# Changes to a minibinder against a DUF1643 domain-containing protein

The starting design is a 68-residue minibinder modelled against a DUF1643 domain-containing protein from Thalassolituus.

Target sequence: MVACSAAPSLELLSPERGGAGIQRVPSTLSGRADACVYIVNLPADSASLGIVGYTPQLSELIEDAMPLVWHLLARQSLSEQLPIYLFYVNPRDQIGTNAARLLQLLQLMSGKAQIWVPVSTSHSAILHSLRLILPEAVRLDLNHSSLLYVGDNANRKPMKAMAEACGMPFCFHALY

Starting design: MTEEEIVERIADIFRRRGIPVDVGVLEILGDPIYEIDLGLERPVRIYVIFSDEMDALGEVVRRREEER

Co-folded model of the target and the binder:
């Protein structure tokens, strides 16, 4: 509520340009590199199907991951901004659906530099989705992208092996 | 739950840990962009792409890369 009210006030109080809305100068024109975090593939609500997408379990997962994402951002210099993709693998979706969306993300990352952080309430869902797309993923140019696996130590080795097969540096952080 | 609501919940994570956090909204070419200011060297832009919006992911990323 307060943040929504502040958004219109901020628009009116801090115009960078005139017009119907406040336009800001793109960061390339200002010379400032902005830090970006993409939170990807979160489930949407469906009232007609009685589905609540942002469950307490998902909320807890995000709460566990965000301080680590922030730690990564705090260590980056202003000139070395790597976008961070927090990708939710929804264990309620079919494996093929999760795999296709993950491949879509990896294809977008091809030839670029970023950090991606697959997360799920089911650690096996992450591993199985990646295994399914691995033959295609190894053909992509992912050498400049890092995989941070936040999860279960039991999956550390197979996750590392797959990251290395794709040429991605691998980092692990255990959730307790 | 909307993008704005999710961004506020993320800010609340840090507020509950005693970190003063501001959430800002910028408008770039008619699109709202959410930022979290945690006192780092720069604010952090947060983009949320829901599962039913995955077709737009490439466009969102490309547009933001052009702005950097």
């Amino acid at each position: 509520m307060v943040a929504c009210s502040a958004a219109p006030s901020l628009e009116l109080l801090s115009p960078e340009r005139g017009g119907a809305g406040i336009q800001r100068v793109p960061s390339t024109l200002s010379g400032r590199a902005d830090a970006c975090v993409y939170i990807v593939n979160l489930p949407a609500d469906s009232a007609s199907l009685g589905i609540v997408g942002y469950t307490p379990q998902l909320s807890e997962l995000i709460e566990d991951a965000m301080p680590l994402v922030w730690h990564l951002l705090a260590r980056q210099s202003l000139s070395e901004q790597l976008p961070i993709y927090l990708f939710y693998v929804n264990p309620r979706d079919q494996i093929g659906t999760n795999a296709a969306r993950l491949l879509q993300l990896l294809q977008l990352m091809s030839g670029k530099a970023q950090i991606w952080v697959p997360v799920s309430t089911s650690h096996s869902a992450i591993l199985h989705s990646l295994r399914l797309i691995l033959p295609e993923a190894v053909r992509l140019d992912l050498n400049h992208s890092s995989l941070l696996y936040v999860g279960d130590n039991a999956n550390r080795k197979p996750m590392k092996a797959m990251a290395e097969a794709c040429g991605m540096p691998f980092c692990f952080h255990a959730l307790y | 739950m909307t993008e704005e609501e999710i961004v506020e919940r993320i800010a609340d994570i840090f507020r509950r840990r005693g970190i003063p956090v501001d959430v800002g909204v910028l408008e770039i070419l008619g699109d709202p962009i959410y930022e979290i200011d945690l006192g780092l060297e720069r604010p952090v832009r947060i983009y949320v792409i829901f599962s039913d919006e995955m077709d737009a992911l490439g466009e969102v990323v490309r547009r933001r890369e052009e702005e950097r």

The binder's third strand pairs with the target's A35–V40 strand, through backbone hydrogen bonds from R45, Y47 and I49. On one side, the binder's first helix and second strand cover target E63, M66 and W70. On the other, its second helix lies against target Y38, V40, L105 and L108.

All structures and effects described here come from modelling, and none has been checked by experiment. Each mutant is a version of the binder made from, and compared with, the best design so far, called the baseline.

## Mutant 1: E to N at position 27, I to N at position 49

E27, in the binder's first strand, has no steady target contact. I49, in the third strand, rests on target Y38 and V40. Predicted affinity is much lower with the two changes.

N27 makes no lasting contact either. N49 keeps the backbone bonds and touches target V40, but loses Y38 as the pose shifts. A polar amide probably suits this hydrophobic patch poorly, though position 27 may share the blame.

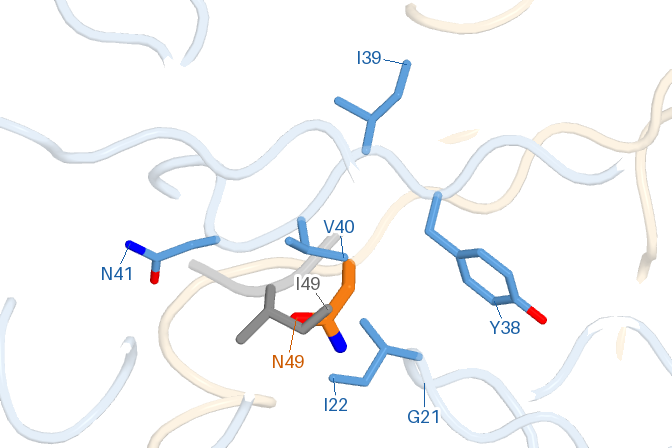
I to N at position 49 near target Y38, I39 and V40, with the old side chain gray, the new one orange and target residues blue. In every panel, a dashed line is a polar contact in that particular model; only those that persist from model to model count as bonds in the text.

## Mutant 2: F to R at position 14, I to Y at position 36

F14, in the first helix, sits against target M66, P67 and W70, and I36, in the second strand, also touches W70. The pair is expected to reduce affinity sharply.

The binder adopts a different pose in which neither new residue steadily touches the target. A charge and a bulkier ring together likely disrupt the nonpolar cover over target W70.

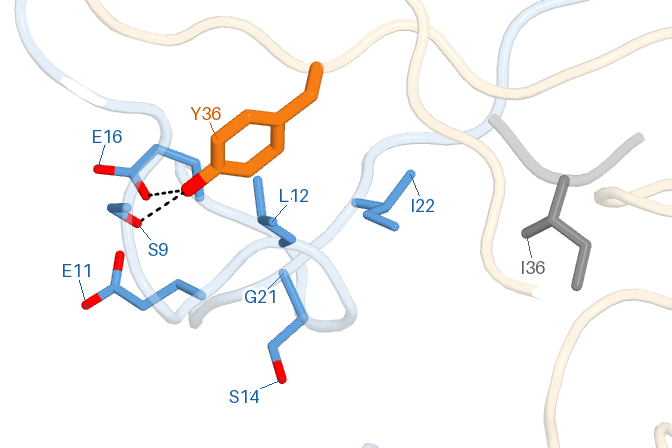
I to Y at position 36 near target E11, L12 and I22, with the baseline overlaid on the mutant's pose.

## Mutant 3: P to K at position 43

The binder's P43, in the loop before the third strand, only grazes target A35. Lysine here is predicted to be harmful.

K43 gains a backbone hydrogen bond with target A35 and the pose shifts. That gain does not explain the outcome; proline's rigidity may help shape the loop.

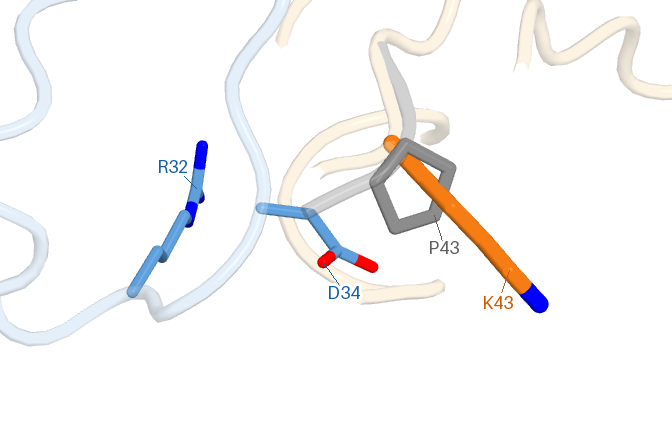
P to K at position 43 beside target R32 and D34.

## Mutant 4: V to I at position 44, Y to P at position 47

Both sites are in the third strand. V44 nestles among target A35, V37, W70 and L73. Y47 lies on target C36 and Y38 and forms backbone bonds with V37 and I39. Together the changes are predicted to be severely damaging.

No reliable pose emerges. Proline is the likelier cause, since it lacks the backbone NH used in strand pairing, but this mutant cannot separate the two.

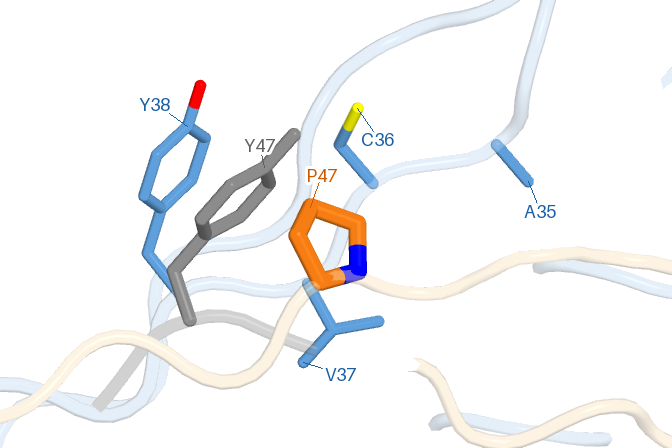
Y to P at position 47 beside target A35 to Y38, with the mutant placed on the baseline pose.

## Mutant 5: E to K at position 27, R to F at position 64

E27 has no steady partner on the target, and R64, in the second helix, just brushes target Y38. Predicted affinity is far lower for this mutant.

Its placement on the target is uncertain, and the sparse original contacts do not say why. Reversing one surface charge and replacing another with an aromatic ring might unsettle the binder itself.

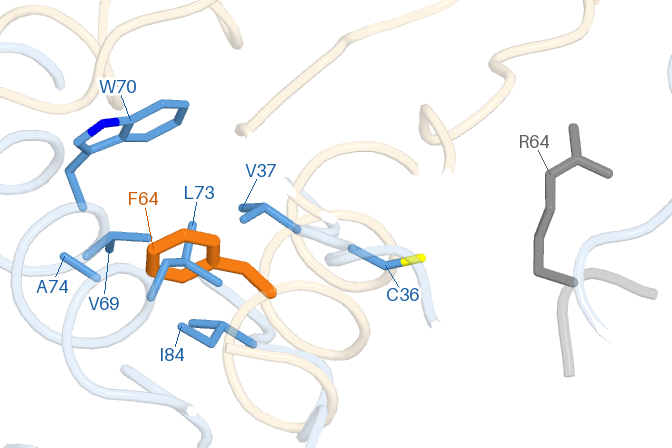
R to F at position 64 with target C36, V37, W70 and L73, the mutant placed on the baseline pose.

## Mutant 6: P to K at position 43, S to A at position 51

The binder's P43 lightly touches target A35. S51, just past the third strand, contacts target N41 and forms a backbone bond with L42. The combination is expected to reduce affinity.

A51 keeps both contacts and K43 bonds to target D34 and A35, but the pose shifts and binder I49 loses its backbone bond to target L42. The lysine alone is unfavorable in mutant 3, so it may account for this result.

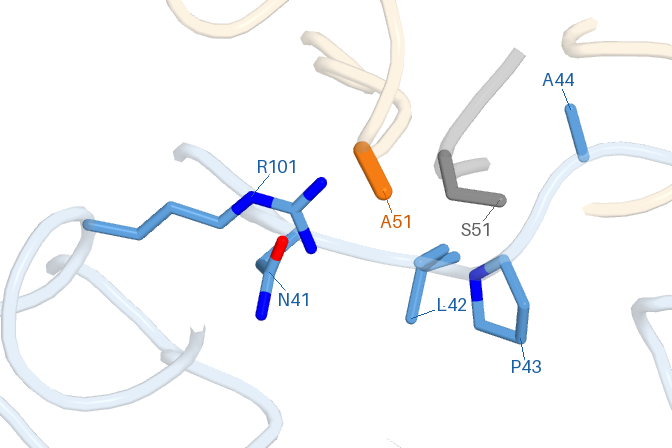
S to A at position 51 near target N41, L42 and R101.

## Mutant 7: E to I at position 27, I to T at position 36

E27 makes no lasting target contact, while I36 leans on target W70. These changes are predicted to be very harmful.

The model finds no dependable pose. The smaller, more polar threonine may cover target W70 poorly. However, every mutant that replaces E27 also fares badly, so a role for it within the binder remains possible.

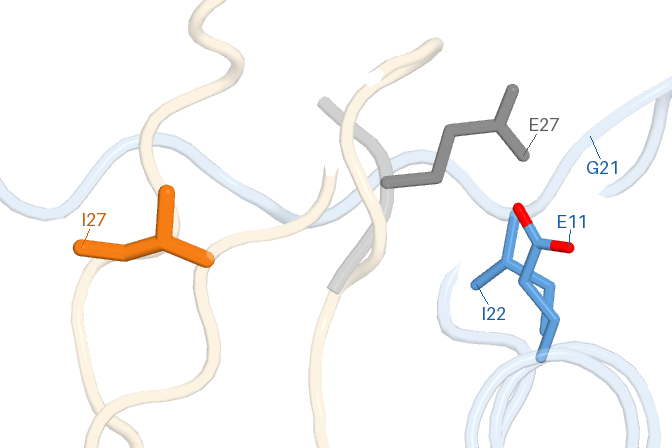
E to I at position 27 near target E11, G21 and I22, with the mutant placed on the baseline pose.

## Mutant 8: Y to P at position 47

Y47 pairs its backbone with target V37 and I39 and lays its ring on C36 and Y38. With proline alone, predicted affinity is much lower.

Again the binder has no reliable placement, so this change is enough to explain mutant 4. Proline removes both the aromatic ring and a backbone donor, probably breaking the strand pairing at its center.

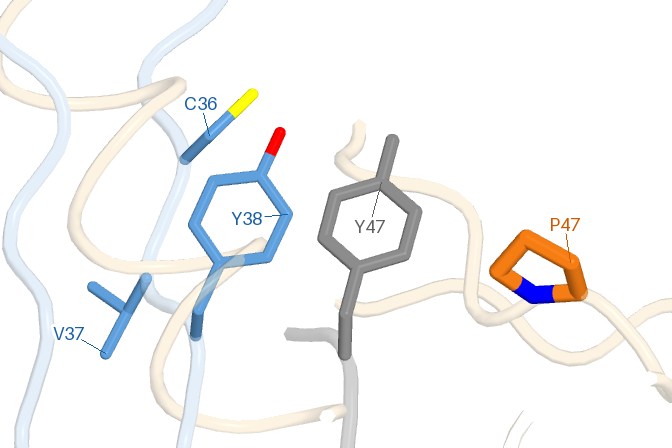
Y to P at position 47 beside target C36, V37 and Y38, with the mutant placed on the baseline pose.

## Mutant 9: R to Y at position 16

R16, in the first helix, forms a salt bridge with target E63. Tyrosine is predicted to be tolerated, with about the same affinity, and the baseline stays.

Y16 has no steady target contact and the pose shifts. The bridge seems dispensable, perhaps because water competes for charges at the rim of an interface.

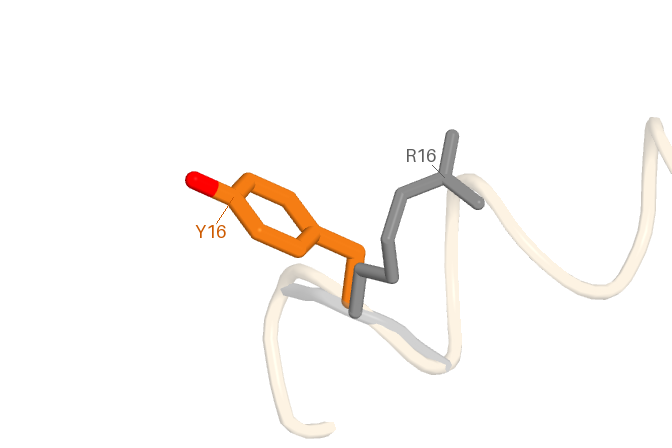
R to Y at position 16, with the baseline overlaid on the mutant's pose and no target residue close enough to draw.

## Mutant 10: R to M at position 68

R68, the binder's last residue, rests against target D34. The change is predicted to be harmless but brings no clear gain, and is not kept.

M68 touches target A33 instead. A chain end is often mobile, which may let it trade one peripheral contact for another.

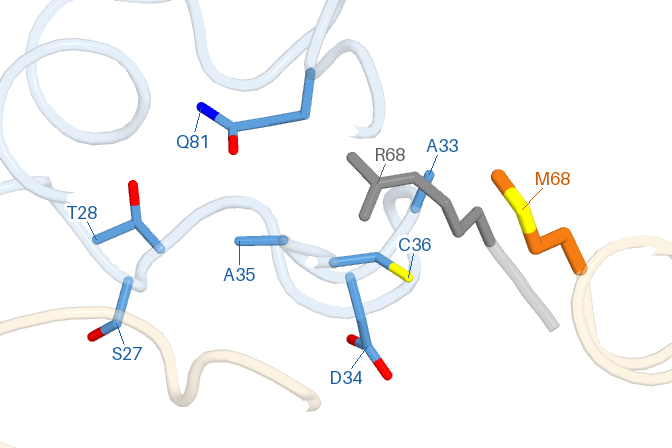
R to M at position 68 near target A33, D34 and Q81.

## Mutant 11: E to W at position 8, I to D at position 36

E8, in the first helix, has no steady target contact; I36 touches target W70. A large reduction in affinity is expected from this pair.

In a different pose, W8 meets target L13, S14 and P15, while D36 has no steady partner. Aspartate likely suits the nonpolar surface of target W70 poorly, and tryptophan may draw the binder elsewhere.

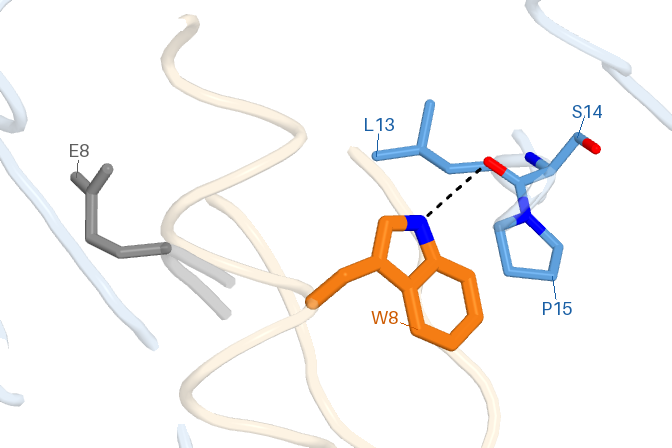
E to W at position 8 beside target L13, S14 and P15, with the baseline overlaid on the mutant's pose.

## Mutant 12: E to R at position 4

E4, early in the first helix, makes no steady contact with the target. Arginine is expected to enhance affinity, and this mutant becomes the baseline.

R4 has no steady contact either. Elsewhere, binder I10, V48 and L57 gain contacts with target I62, L42 and Q104, respectively, while L57 leaves V40. The benefit looks indirect, possibly from easing charge repulsion in a glutamate-rich stretch of the binder.

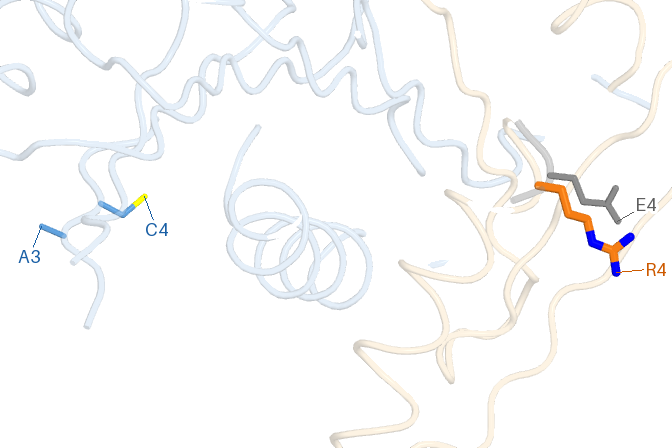
E to R at position 4 near target A3 and C4.

## Mutant 13: E to V at position 65

E65, in the second helix, forms a salt bridge with target K112 in the starting design, but only skims target Y38 in the current baseline. Predicted affinity is lower with valine.

V65 also skims Y38, while binder L57 and R64 lose contacts with target Q104 and Y38, respectively. Valine favors helices less than glutamate and cannot pair with lysine; either could matter.

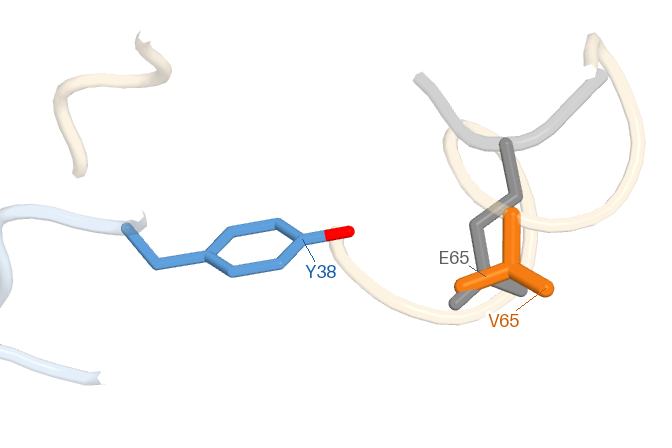
E to V at position 65 beside target Y38.

## Mutant 14: I to A at position 13, L to K at position 57

I13, in the first helix, covers target E63, M66 and P67. L57, in the second, lies against target Q104, L105 and L108. The double change is predicted to be damaging.

The pose shifts, with A13 reaching only E63 and K57 just grazing Q104. Both flanks lose hydrophobic contact, a likely cause that cannot be assigned to either change alone.

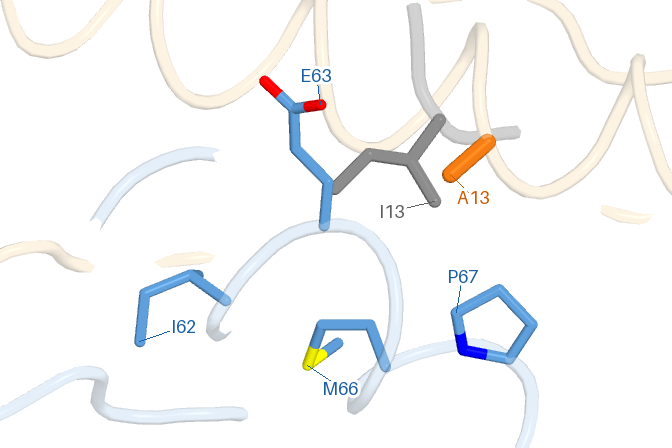
I to A at position 13 near target I62, E63, M66 and P67.

## Mutant 15: F to H at position 50

F50 ends the third strand, against target L42 and A44. Histidine is expected to reduce affinity.

H50 touches the same residues, though binder V48 loses target L42. The smaller, more polar ring is probably a poorer match for this nonpolar loop.

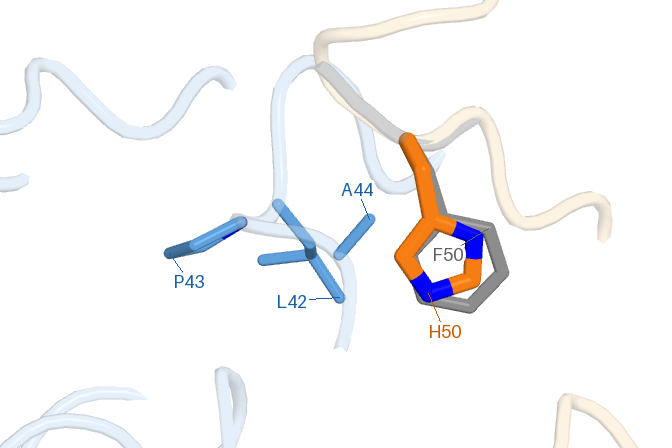
F to H at position 50 beside target L42, P43 and A44.

## Mutant 16: M to Q at position 1, S to A at position 51

M1 touches target Y54 and hydrogen-bonds to D45 through its backbone. S51 contacts target N41 and L42. The pair is predicted to be advantageous and becomes the baseline.

Q1 has no steady contact, while A51 keeps its partners and adds a backbone bond to target R101. As the pose shifts, binder R42 and P43 gain hydrogen bonds to the target backbone, though I10 and I13 lose target M66. The new bonds may outweigh the losses, but neither change is tried alone.

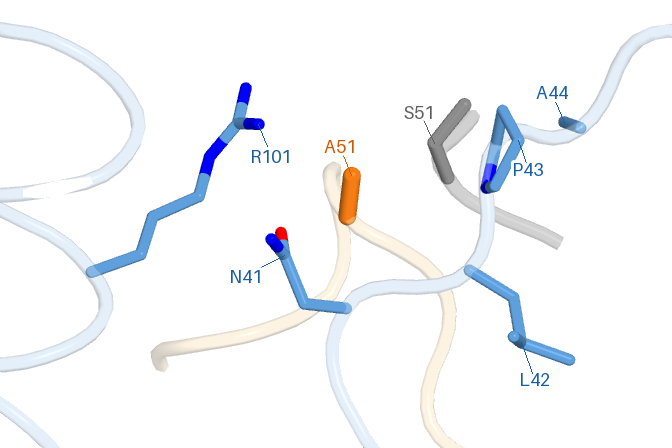
S to A at position 51 near target N41, L42 and R101.

## The resulting design

Mutant 16 is the best overall, carrying M to Q at position 1, E to R at position 4 and S to A at position 51. Its interface is confidently modelled, and its predicted affinity is much higher than the starting design's.

Final design: QTEREIVERIADIFRRRGIPVDVGVLEILGDPIYEIDLGLERPVRIYVIFADEMDALGEVVRRREEER

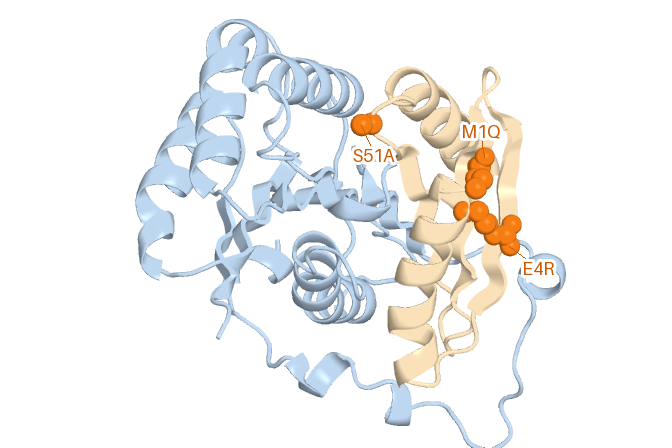
The final complex, with the target pale blue, the binder pale orange and side chains that differ from the start as orange spheres.

## What this target wants

The predictions favor a binder strand that pairs with target A35–L42 through positions 45, 47 and 49, with no proline at 47. Nonpolar side chains suit its surroundings: isoleucine at 49 against target V40, and phenylalanine at 50 against target L42 and A44.

On the flanks, they favor keeping hydrophobic F14 and I36 on the side facing target W70, I13 against the target helix bearing E63, and L57 near target L108, although this evidence comes from paired changes. Proline at 43 and glutamate at 65 are preferred to the alternatives tried, and E27 is safest left alone.

The charges at binder positions 16 and 68 appear optional. The predicted gains come from arginine at 4 and from glutamine at 1 together with alanine at 51, all outside the hydrophobic center. The main things to avoid are interrupting the paired strand and putting polar or charged groups on the nonpolar patches beside it.